# Shaping a nanobody against a flavodoxin family protein

This site on a flavodoxin family protein combines a helix rich in acids and amides with a strand where glutamates alternate with hydrophobic residues. A binder must cover the greasy parts while replacing the hydrogen bonds that polar groups make with water.

Target sequence: MRVTAFIGSARIKHTYNATEQFLQKLQALGDVEYEIVRLSDYKLETCKGCKLCLDKGEELCPLKDNRDKLIDRMINSDGVIFASPNYSFQVSALMKIFLDRLGFLFHRPRFFGKTFTSIVSQGIYGGKDIVKYFNFIGNALGFNVIKGSCITTREPMIEKEQKKSEGNMG

Starting nanobody: QVQLQESGGGLVEAGGSLRLSCLGSGLVFRNRPPGWFRQAPGKEREFVASISPGGRYSNYADSVKGRFTISRDNAKNTVYLQMSSLKPEDTAVYYCAGRDPDFERVWGQGTQVTVSS

Computed backbone of the complex, before any changes:
Amino acid sequence: MRVTAFIGSARIKHTYNATEQFLQKLQALGDVEYEIVRLSDYKLETCKGCKLCLDKGEELCPLKDNRDKLIDRMINSDGVIFASPNYSFQVSALMKIFLDRLGFLFHRPRFFGKTFTSIVSQGIYGGKDIVKYFNFIGNALGFNVIKGSCITTREPMIEKEQKKSEGNMG
Amino acid sequence: QVQLQESGGGLVEAGGSLRLSCLGSGLVFRNRPPGWFRQAPGKEREFVASISPGGRYSNYADSVKGRFTISRDNAKNTVYLQMSSLKPEDTAVYYCAGRDPDFERVWGQGTQVTVSS
């Protein structure tokens, strides 16, 4: 089973770490090979709205970047994860740029038989609506959707919590 | 066109230590978990260790737990295997392992480790 996760944050912090932990646990349960793709590592330009990919063909997009390489990663996978931090009650800008560049696939879905889920990291709340958005996206792309996860992350461990842990160990 | 190159093998006395290095090309180690395998004479190639792309998680074969440590340096695109408390049973050719974008296994040429009694 091949799983690819797409990370919508540039930093290796809460979203990345939660995604890595999920994939490690998944791999421990079975024969899983995985990769983690950080969208910030790829050239992906903002969609210009020309609609050539919708109207004429996806190859006619005038942007010369990594869109098709990212789509190929999904095609070569059995499962796909979209992971994003909750930035102002929505997906990150990096994730939104990626989703905009997939717009033609909502008209020509090609991920039937593949599994999709999502991971949303947040500091407070509102991430459940982002999970619902990702569930909709996954269904619209033709995936078999497993309900996404919303994970509330804390600020860096405060000194009080750290001392409590150390005290328990002696 | 993924390439892996091992180094650091050699002859060492039982109880000794060695550090193996694996230099990878391109994004081979950034996105997919790399690892180490070994093959002793007359035996099949066996898993030794793997490390997650973020470096936070490592997995080991039972026979090497507590003695071997896998690590990585993303700036150098390099994966390491620190071997300690070496035993004659650890004698093998050690292979660095990765996966290409099609999830096909990619191997280095191997480096010989020989542990004398």

All structures and effects on binding here are a prediction model's estimates, plausible perhaps, but never measured.

Numbering is sequential along each chain. The nanobody's CDR2 loop initially meets the helix around target E20 and Q24, while CDR1 and CDR3 meet the strand from target E33 to I36. Each step mutates the template, meaning the best nanobody so far.

## Step 1: N31→I, G55→N, Y57→D

Q: What do these mutations across two loops do?

A: With N31→I, G55→N and Y57→D, the design ranks far lower and has no reliable pose. Isoleucine cannot keep N31's hydrogen bond to target Y42, and aspartate puts negative charge where Y57 lies against target E20. Either could hurt, but no mutation is isolated.

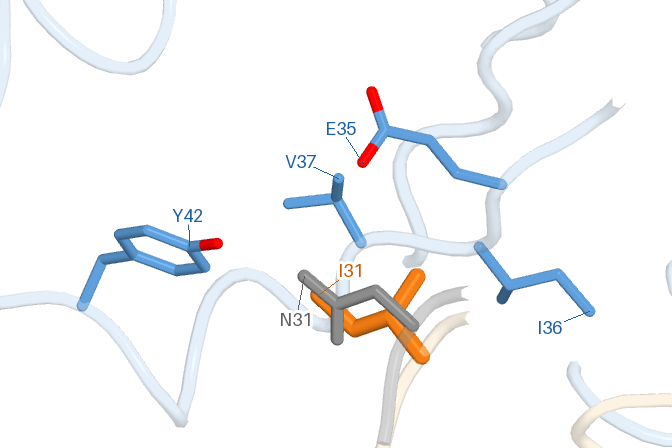
N31→I overlaid on the template's pose near target E35, I36 and Y42, with the old side chain gray, the new orange and target residues blue. Dashes in these pictures mark polar contacts in a single prediction; the description keeps to bonds found in a majority of the models.

## Step 2: S52→Y

Q: How does a ring fare at position 52?

A: S52→Y makes predicted binding far weaker. Serine hydrogen-bonds to target E20 and sits against target Q24, whereas the variant cannot be placed confidently. Tyrosine is probably too large to fit against the helix.

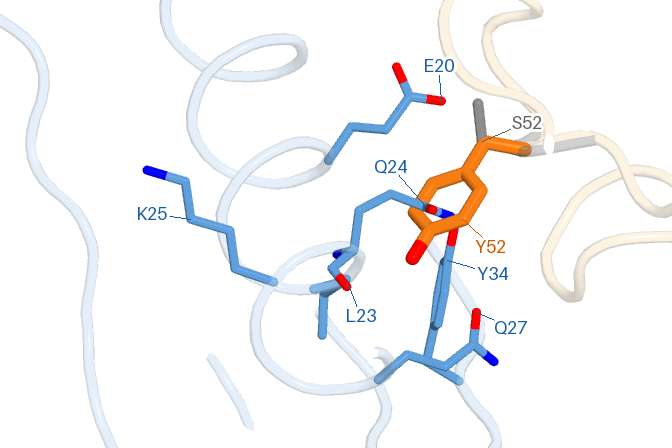
S52→Y overlaid on the template's pose near target E20, Q24 and Y34.

## Step 3: R56→S

Q: What follows from shortening residue 56?

A: R56→S ranks far lower. Arginine lies against target N17 and hydrogen-bonds to it, while serine only grazes target E20. Reaching that asparagine seems to matter.

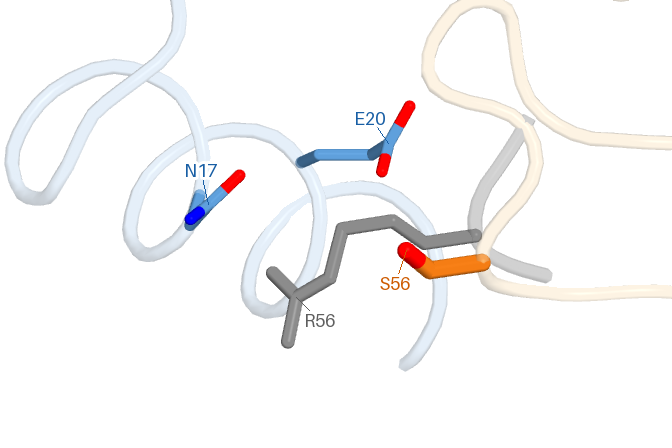
R56→S with target N17 and E20.

## Step 4: N31→G, G54→Y, R56→T

Q: What if bulk is redistributed among these positions?

A: N31→G, G54→Y and R56→T together leave predicted binding far weaker, with no dependable pose. They remove side chains that bond to target Y42 and N17, and enlarge a glycine whose backbone bonds to target Y16 and E20. Their effects cannot be separated.

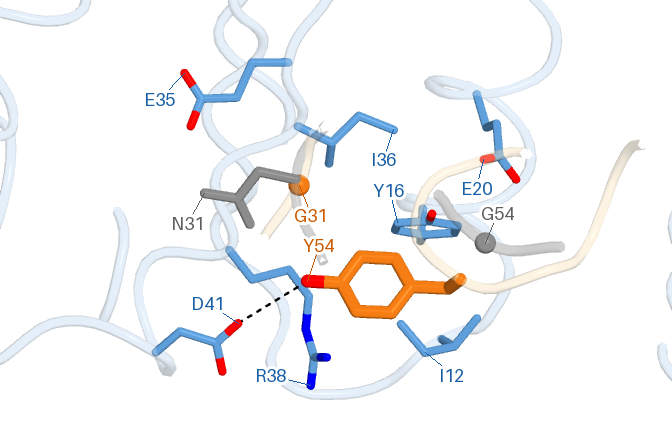
G54→Y and N31→G with target Y16, E20, E35 and I36.

## Step 5: G54→N

Q: How does an amide compare with glycine here?

A: G54→N ranks lower. The backbone keeps its hydrogen bond to target E20 but loses the one to target Y16. Other contacts shift too: binder S50 gains bonds to the helix, while binder N31 loses target Y42. A side chain here may alter how the loop sits.

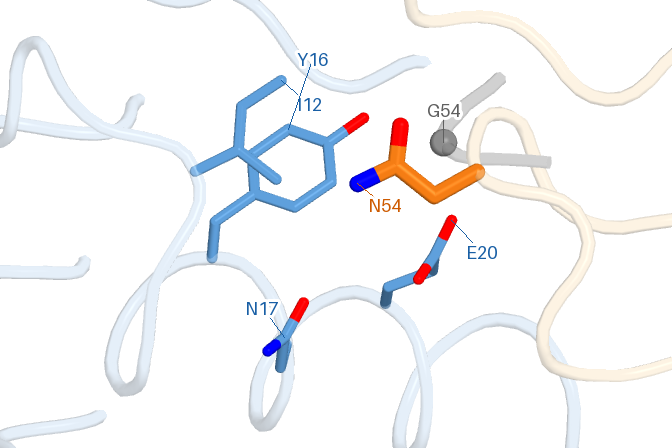
G54→N with target Y16, N17 and E20.

## Step 6: S52→G, R56→L, Y57→F

Q: What happens when CDR2 sheds polar groups?

A: The design with S52→G, R56→L and Y57→F ranks higher and becomes the template. Glycine gives up serine's hydrogen bond to target E20. Leucine loses arginine's bond to target N17 but rests against target Y16, N17 and E20, and phenylalanine keeps tyrosine's packing.

The backbones of binder L56 and F57 now bond to target E20, and the latter also to target Q24. Binder S50 gains bonds to target Q24 and Q27. The loop may settle closer to the helix, though no single mutation can take the credit.

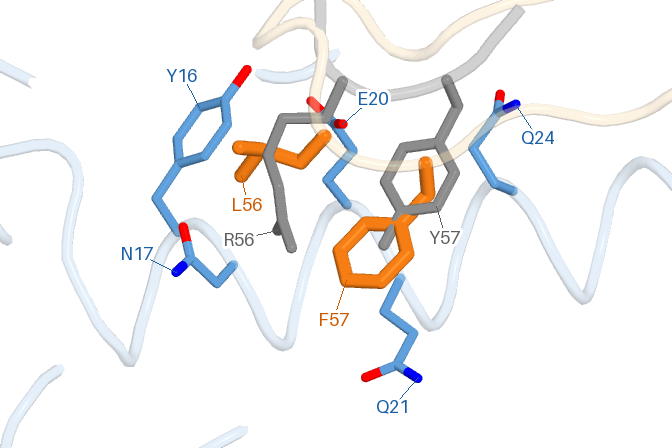
Y57→F and R56→L with target Y16, N17, E20, Q21 and Q24.

## Step 7: P53→H

Q: What does histidine do in place of this proline?

A: Predicted binding is far weaker with P53→H. Proline nestles against target E20, Y34 and I36, bridging helix and strand, and the variant has no reliable placement. The compact, rigid ring probably both fills this space and shapes the loop.

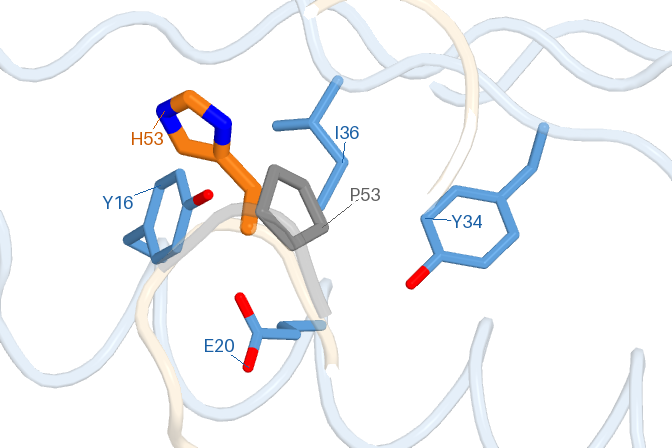
P53→H overlaid on the template's pose near target E20, Y34 and I36.

## Step 8: F57→N

Q: How does an amide compare with a ring at position 57?

A: F57→N ranks higher and is carried forward. Asparagine retains the backbone bonds and the packing against target E20, Q21 and Q24, and adds hydrogen bonds to target N17 and E20. Binder L56 meanwhile trades packing against target Y16 and E20 for target I12. A neutral amide plausibly suits this polar helix because it can donate hydrogen bonds, unlike phenylalanine or the aspartate of step 1.

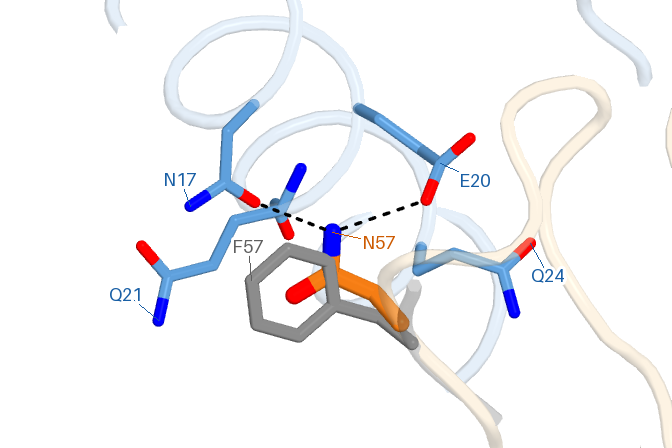
F57→N with target N17, E20, Q21 and Q24.

## Step 9: R30→Y, L56→F, F103→Y

Q: What comes of an aromatic mutation in each loop?

A: Combining R30→Y, L56→F and F103→Y ranks far lower. In the template, these positions touch target D41, target I12 and N17, and the strands around target Y34, respectively. The variant's pose is uncertain, so the contacts cannot identify a culprit.

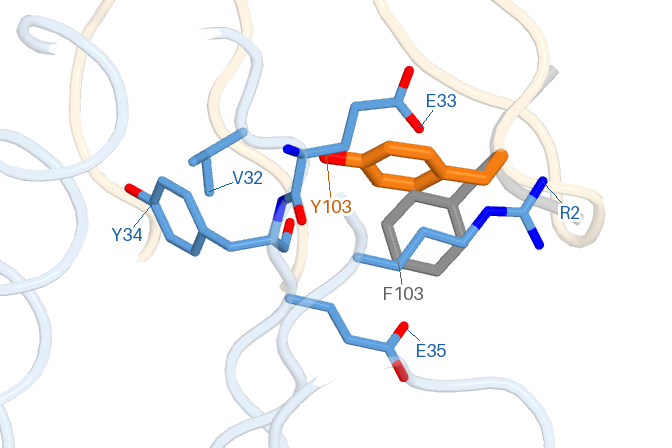
F103→Y overlaid on the template's pose near target R2, E33, Y34 and E35.

## Step 10: P33→G

Q: What does flexibility at position 33 bring?

A: P33→G gives far weaker predicted binding. Proline rests against target Y34, while glycine yields no trustworthy pose. Losing the ring likely removes that packing and loosens CDR1.

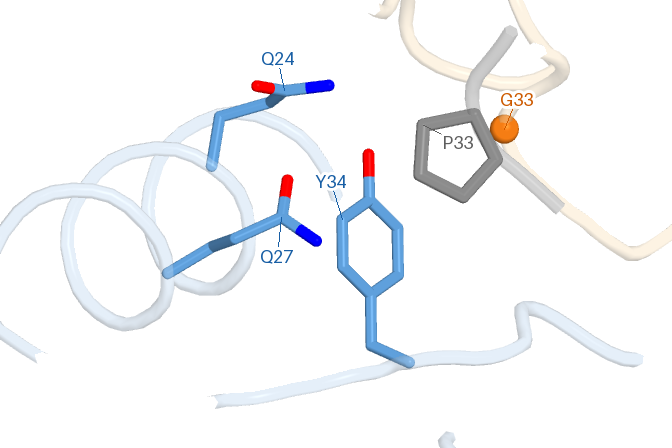
P33→G with target Q24, Q27 and Y34.

## Step 11: G54→F

Q: How does a hydrophobic side chain fare at position 54?

A: G54→F ranks far lower. The ring reaches target I12, Y16 and R38, but the backbone bond to target Y16 disappears, as with asparagine, and binder L56 loses target I12. Added packing apparently cannot replace the backbone geometry that glycine allows.

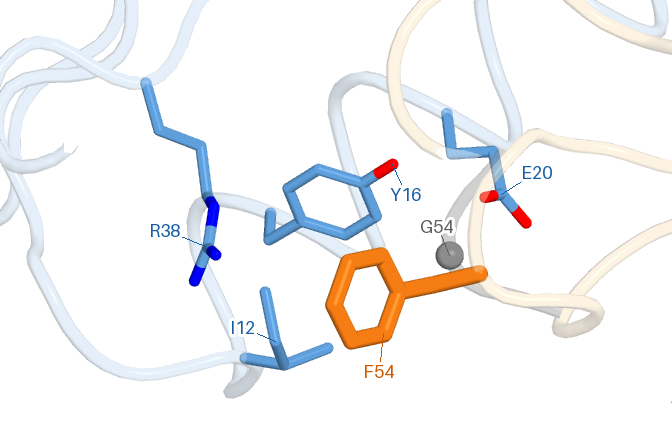
G54→F with target I12, Y16, E20 and R38.

## Step 12: L56→R

Q: What happens when arginine returns?

A: With L56→R, predicted binding is far weaker. Leucine lies against target I12 and N17, whereas the variant cannot be placed reliably. Arginine is accommodated in the starting design, so the preference probably depends on the mutated neighbors at binder positions 52 and 57.

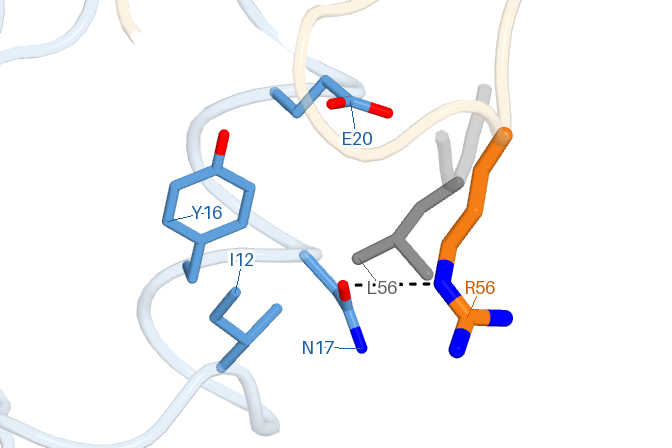
L56→R with target I12, Y16, N17 and E20.

## Step 13: D102→S

Q: Does the charge at position 102 matter?

A: D102→S ranks about the same, and the template stays. Both residues merely brush target R2, suggesting that the charge contributes little in this pose.

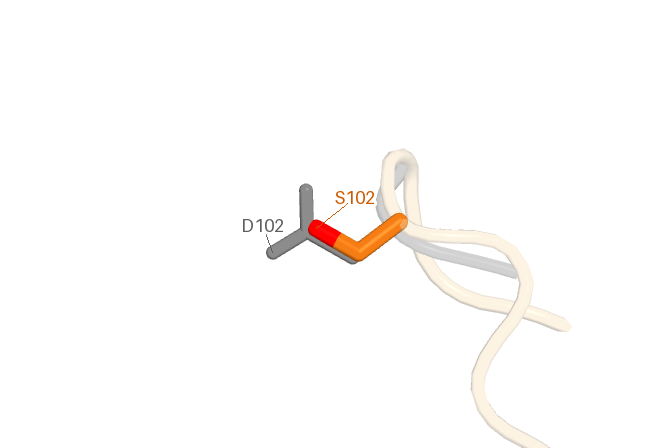
D102→S, with no target residue near enough to draw.

## Step 14: S50→F

Q: What does exchanging this hydroxyl for a ring do?

A: S50→F weakens predicted binding. Serine's hydrogen bond to target Q24 gives way to packing against target Q27. These glutamines seem better served by a small polar partner.

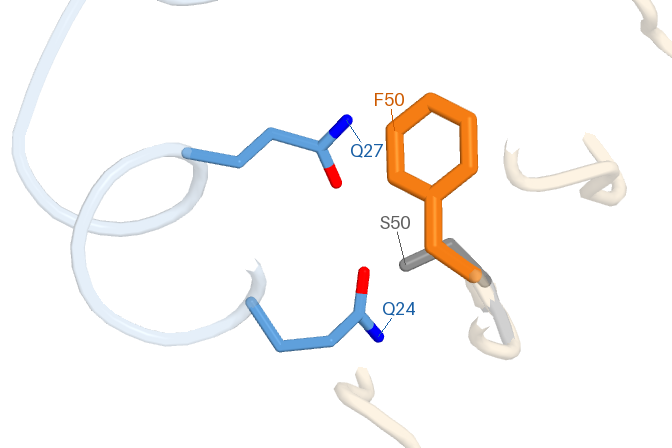
S50→F near target Q24 and Q27, with the old binder overlaid on the new pose.

## Step 15: N59→H

Q: How does histidine compare with asparagine here?

A: N59→H ranks lower. Asparagine sits against target Q24 and bonds to its backbone. Histidine still bonds to that residue but leans on target Q27 and A28. Binder S50's bond to target Q24 becomes a backbone one, and binder L56 loses target I12, so the larger ring may displace the loop.

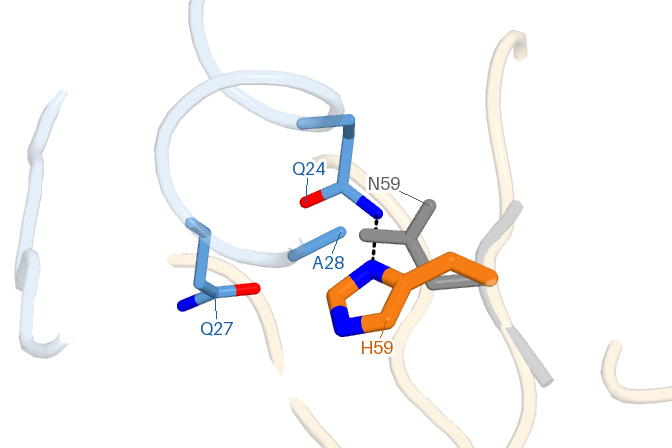
N59→H with target Q24, Q27 and A28.

## Step 16: R32→P

Q: What does proline do at position 32?

A: Predicted binding becomes far weaker with R32→P, and no convincing pose emerges. Arginine forms a salt bridge with target E35, despite lying near positive target R73. Losing that bridge, constraining the backbone, or both may outweigh any relief from repulsion.

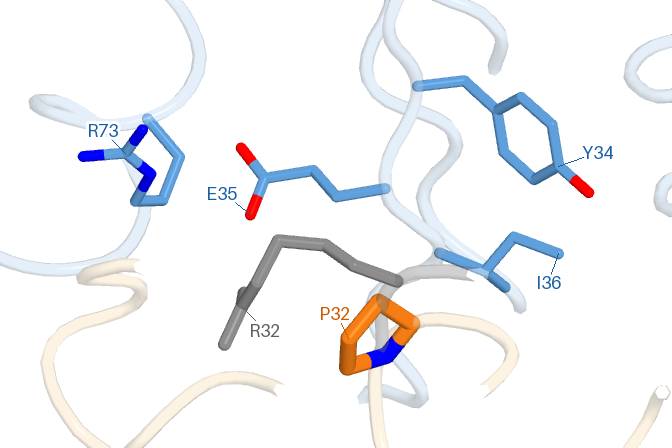
R32→P with target Y34, E35, I36 and R73.

## Step 17: F103→W

Q: How does a larger aromatic fare in CDR3?

A: F103→W ranks higher and joins the template. Both rings lie against target R2, E33, Y34 and E35, so the partners alone do not explain the gain. Tryptophan may cover the same surface more fully. Tyrosine, tried only alongside other mutations, offers no clean comparison.

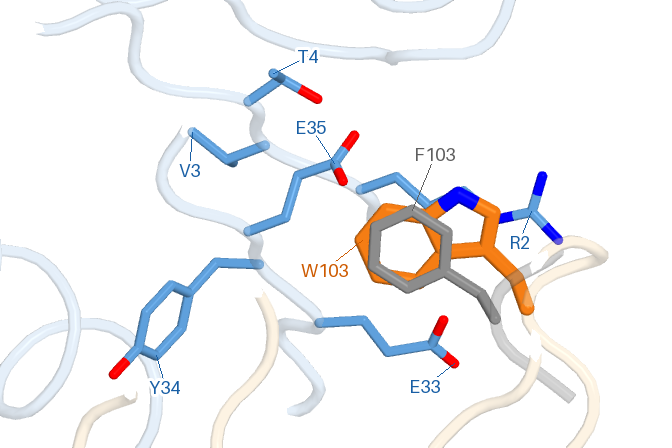
F103→W with target R2, E33, Y34 and E35.

## Step 18: D102→L

Q: What if position 102 turns hydrophobic?

A: D102→L leaves predicted binding essentially unchanged and is not kept. Aspartate only skims target R2, and leucine makes no consistent contact, which fits a peripheral position.

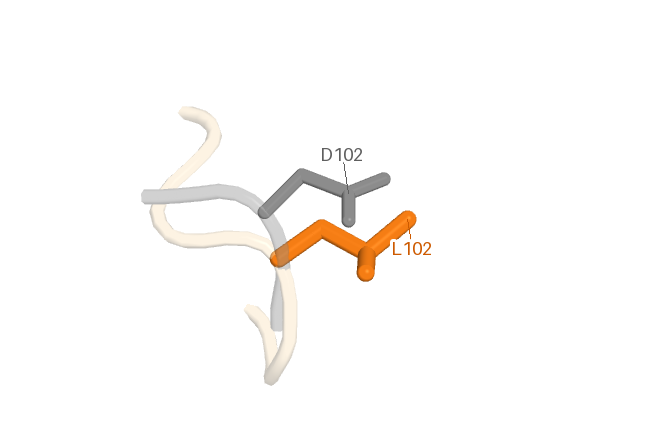
D102→L, with no target residue near enough to draw.

## The final design: S52→G, R56→L, Y57→N, F103→W

The best design is the template from step 17. It ranks far higher than the start, and its interface is predicted with confidence.

Final sequence: QVQLQESGGGLVEAGGSLRLSCLGSGLVFRNRPPGWFRQAPGKEREFVASIGPGGLNSNYADSVKGRFTISRDNAKNTVYLQMSSLKPEDTAVYYCAGRDPDWERVWGQGTQVTVSS

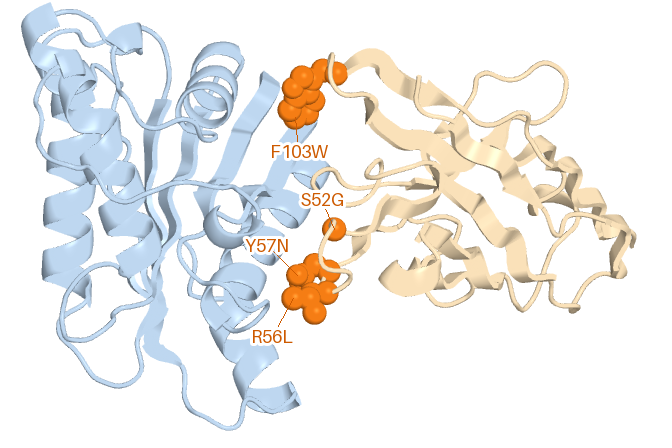
The final complex, with the target pale blue, the binder pale orange and side chains that differ from the start as orange spheres.

## What this target wants from a binder

Along the helix, the predictions favor a close-fitting CDR2 whose backbone bonds to target Y16, E20 and Q24. On the binder, that means a small residue at 52, proline at 53 and glycine at 54. Compact, neutral polar side chains at 50, 57 and 59 supply hydrogen bonds, and in this setting leucine at 56 covers target I12 and N17.

Along the strands, they favor binder P33 against target Y34, binder R32 paired with target E35, and a broad tryptophan at 103. The modelled interface also retains binder N31's backbone bond to target I36 and binder R99's salt bridge to target E33, though neither is tested alone. Binder position 102 tolerates both replacements tried.

The predictions disfavor bulky rings at binder positions 50, 52, 53, 54 and 59, glycine at 33, proline at 32, and arginine at 56 once its neighbors have changed. In CDR2 especially, extra packing appears to be a poor trade when it disturbs existing hydrogen bonds.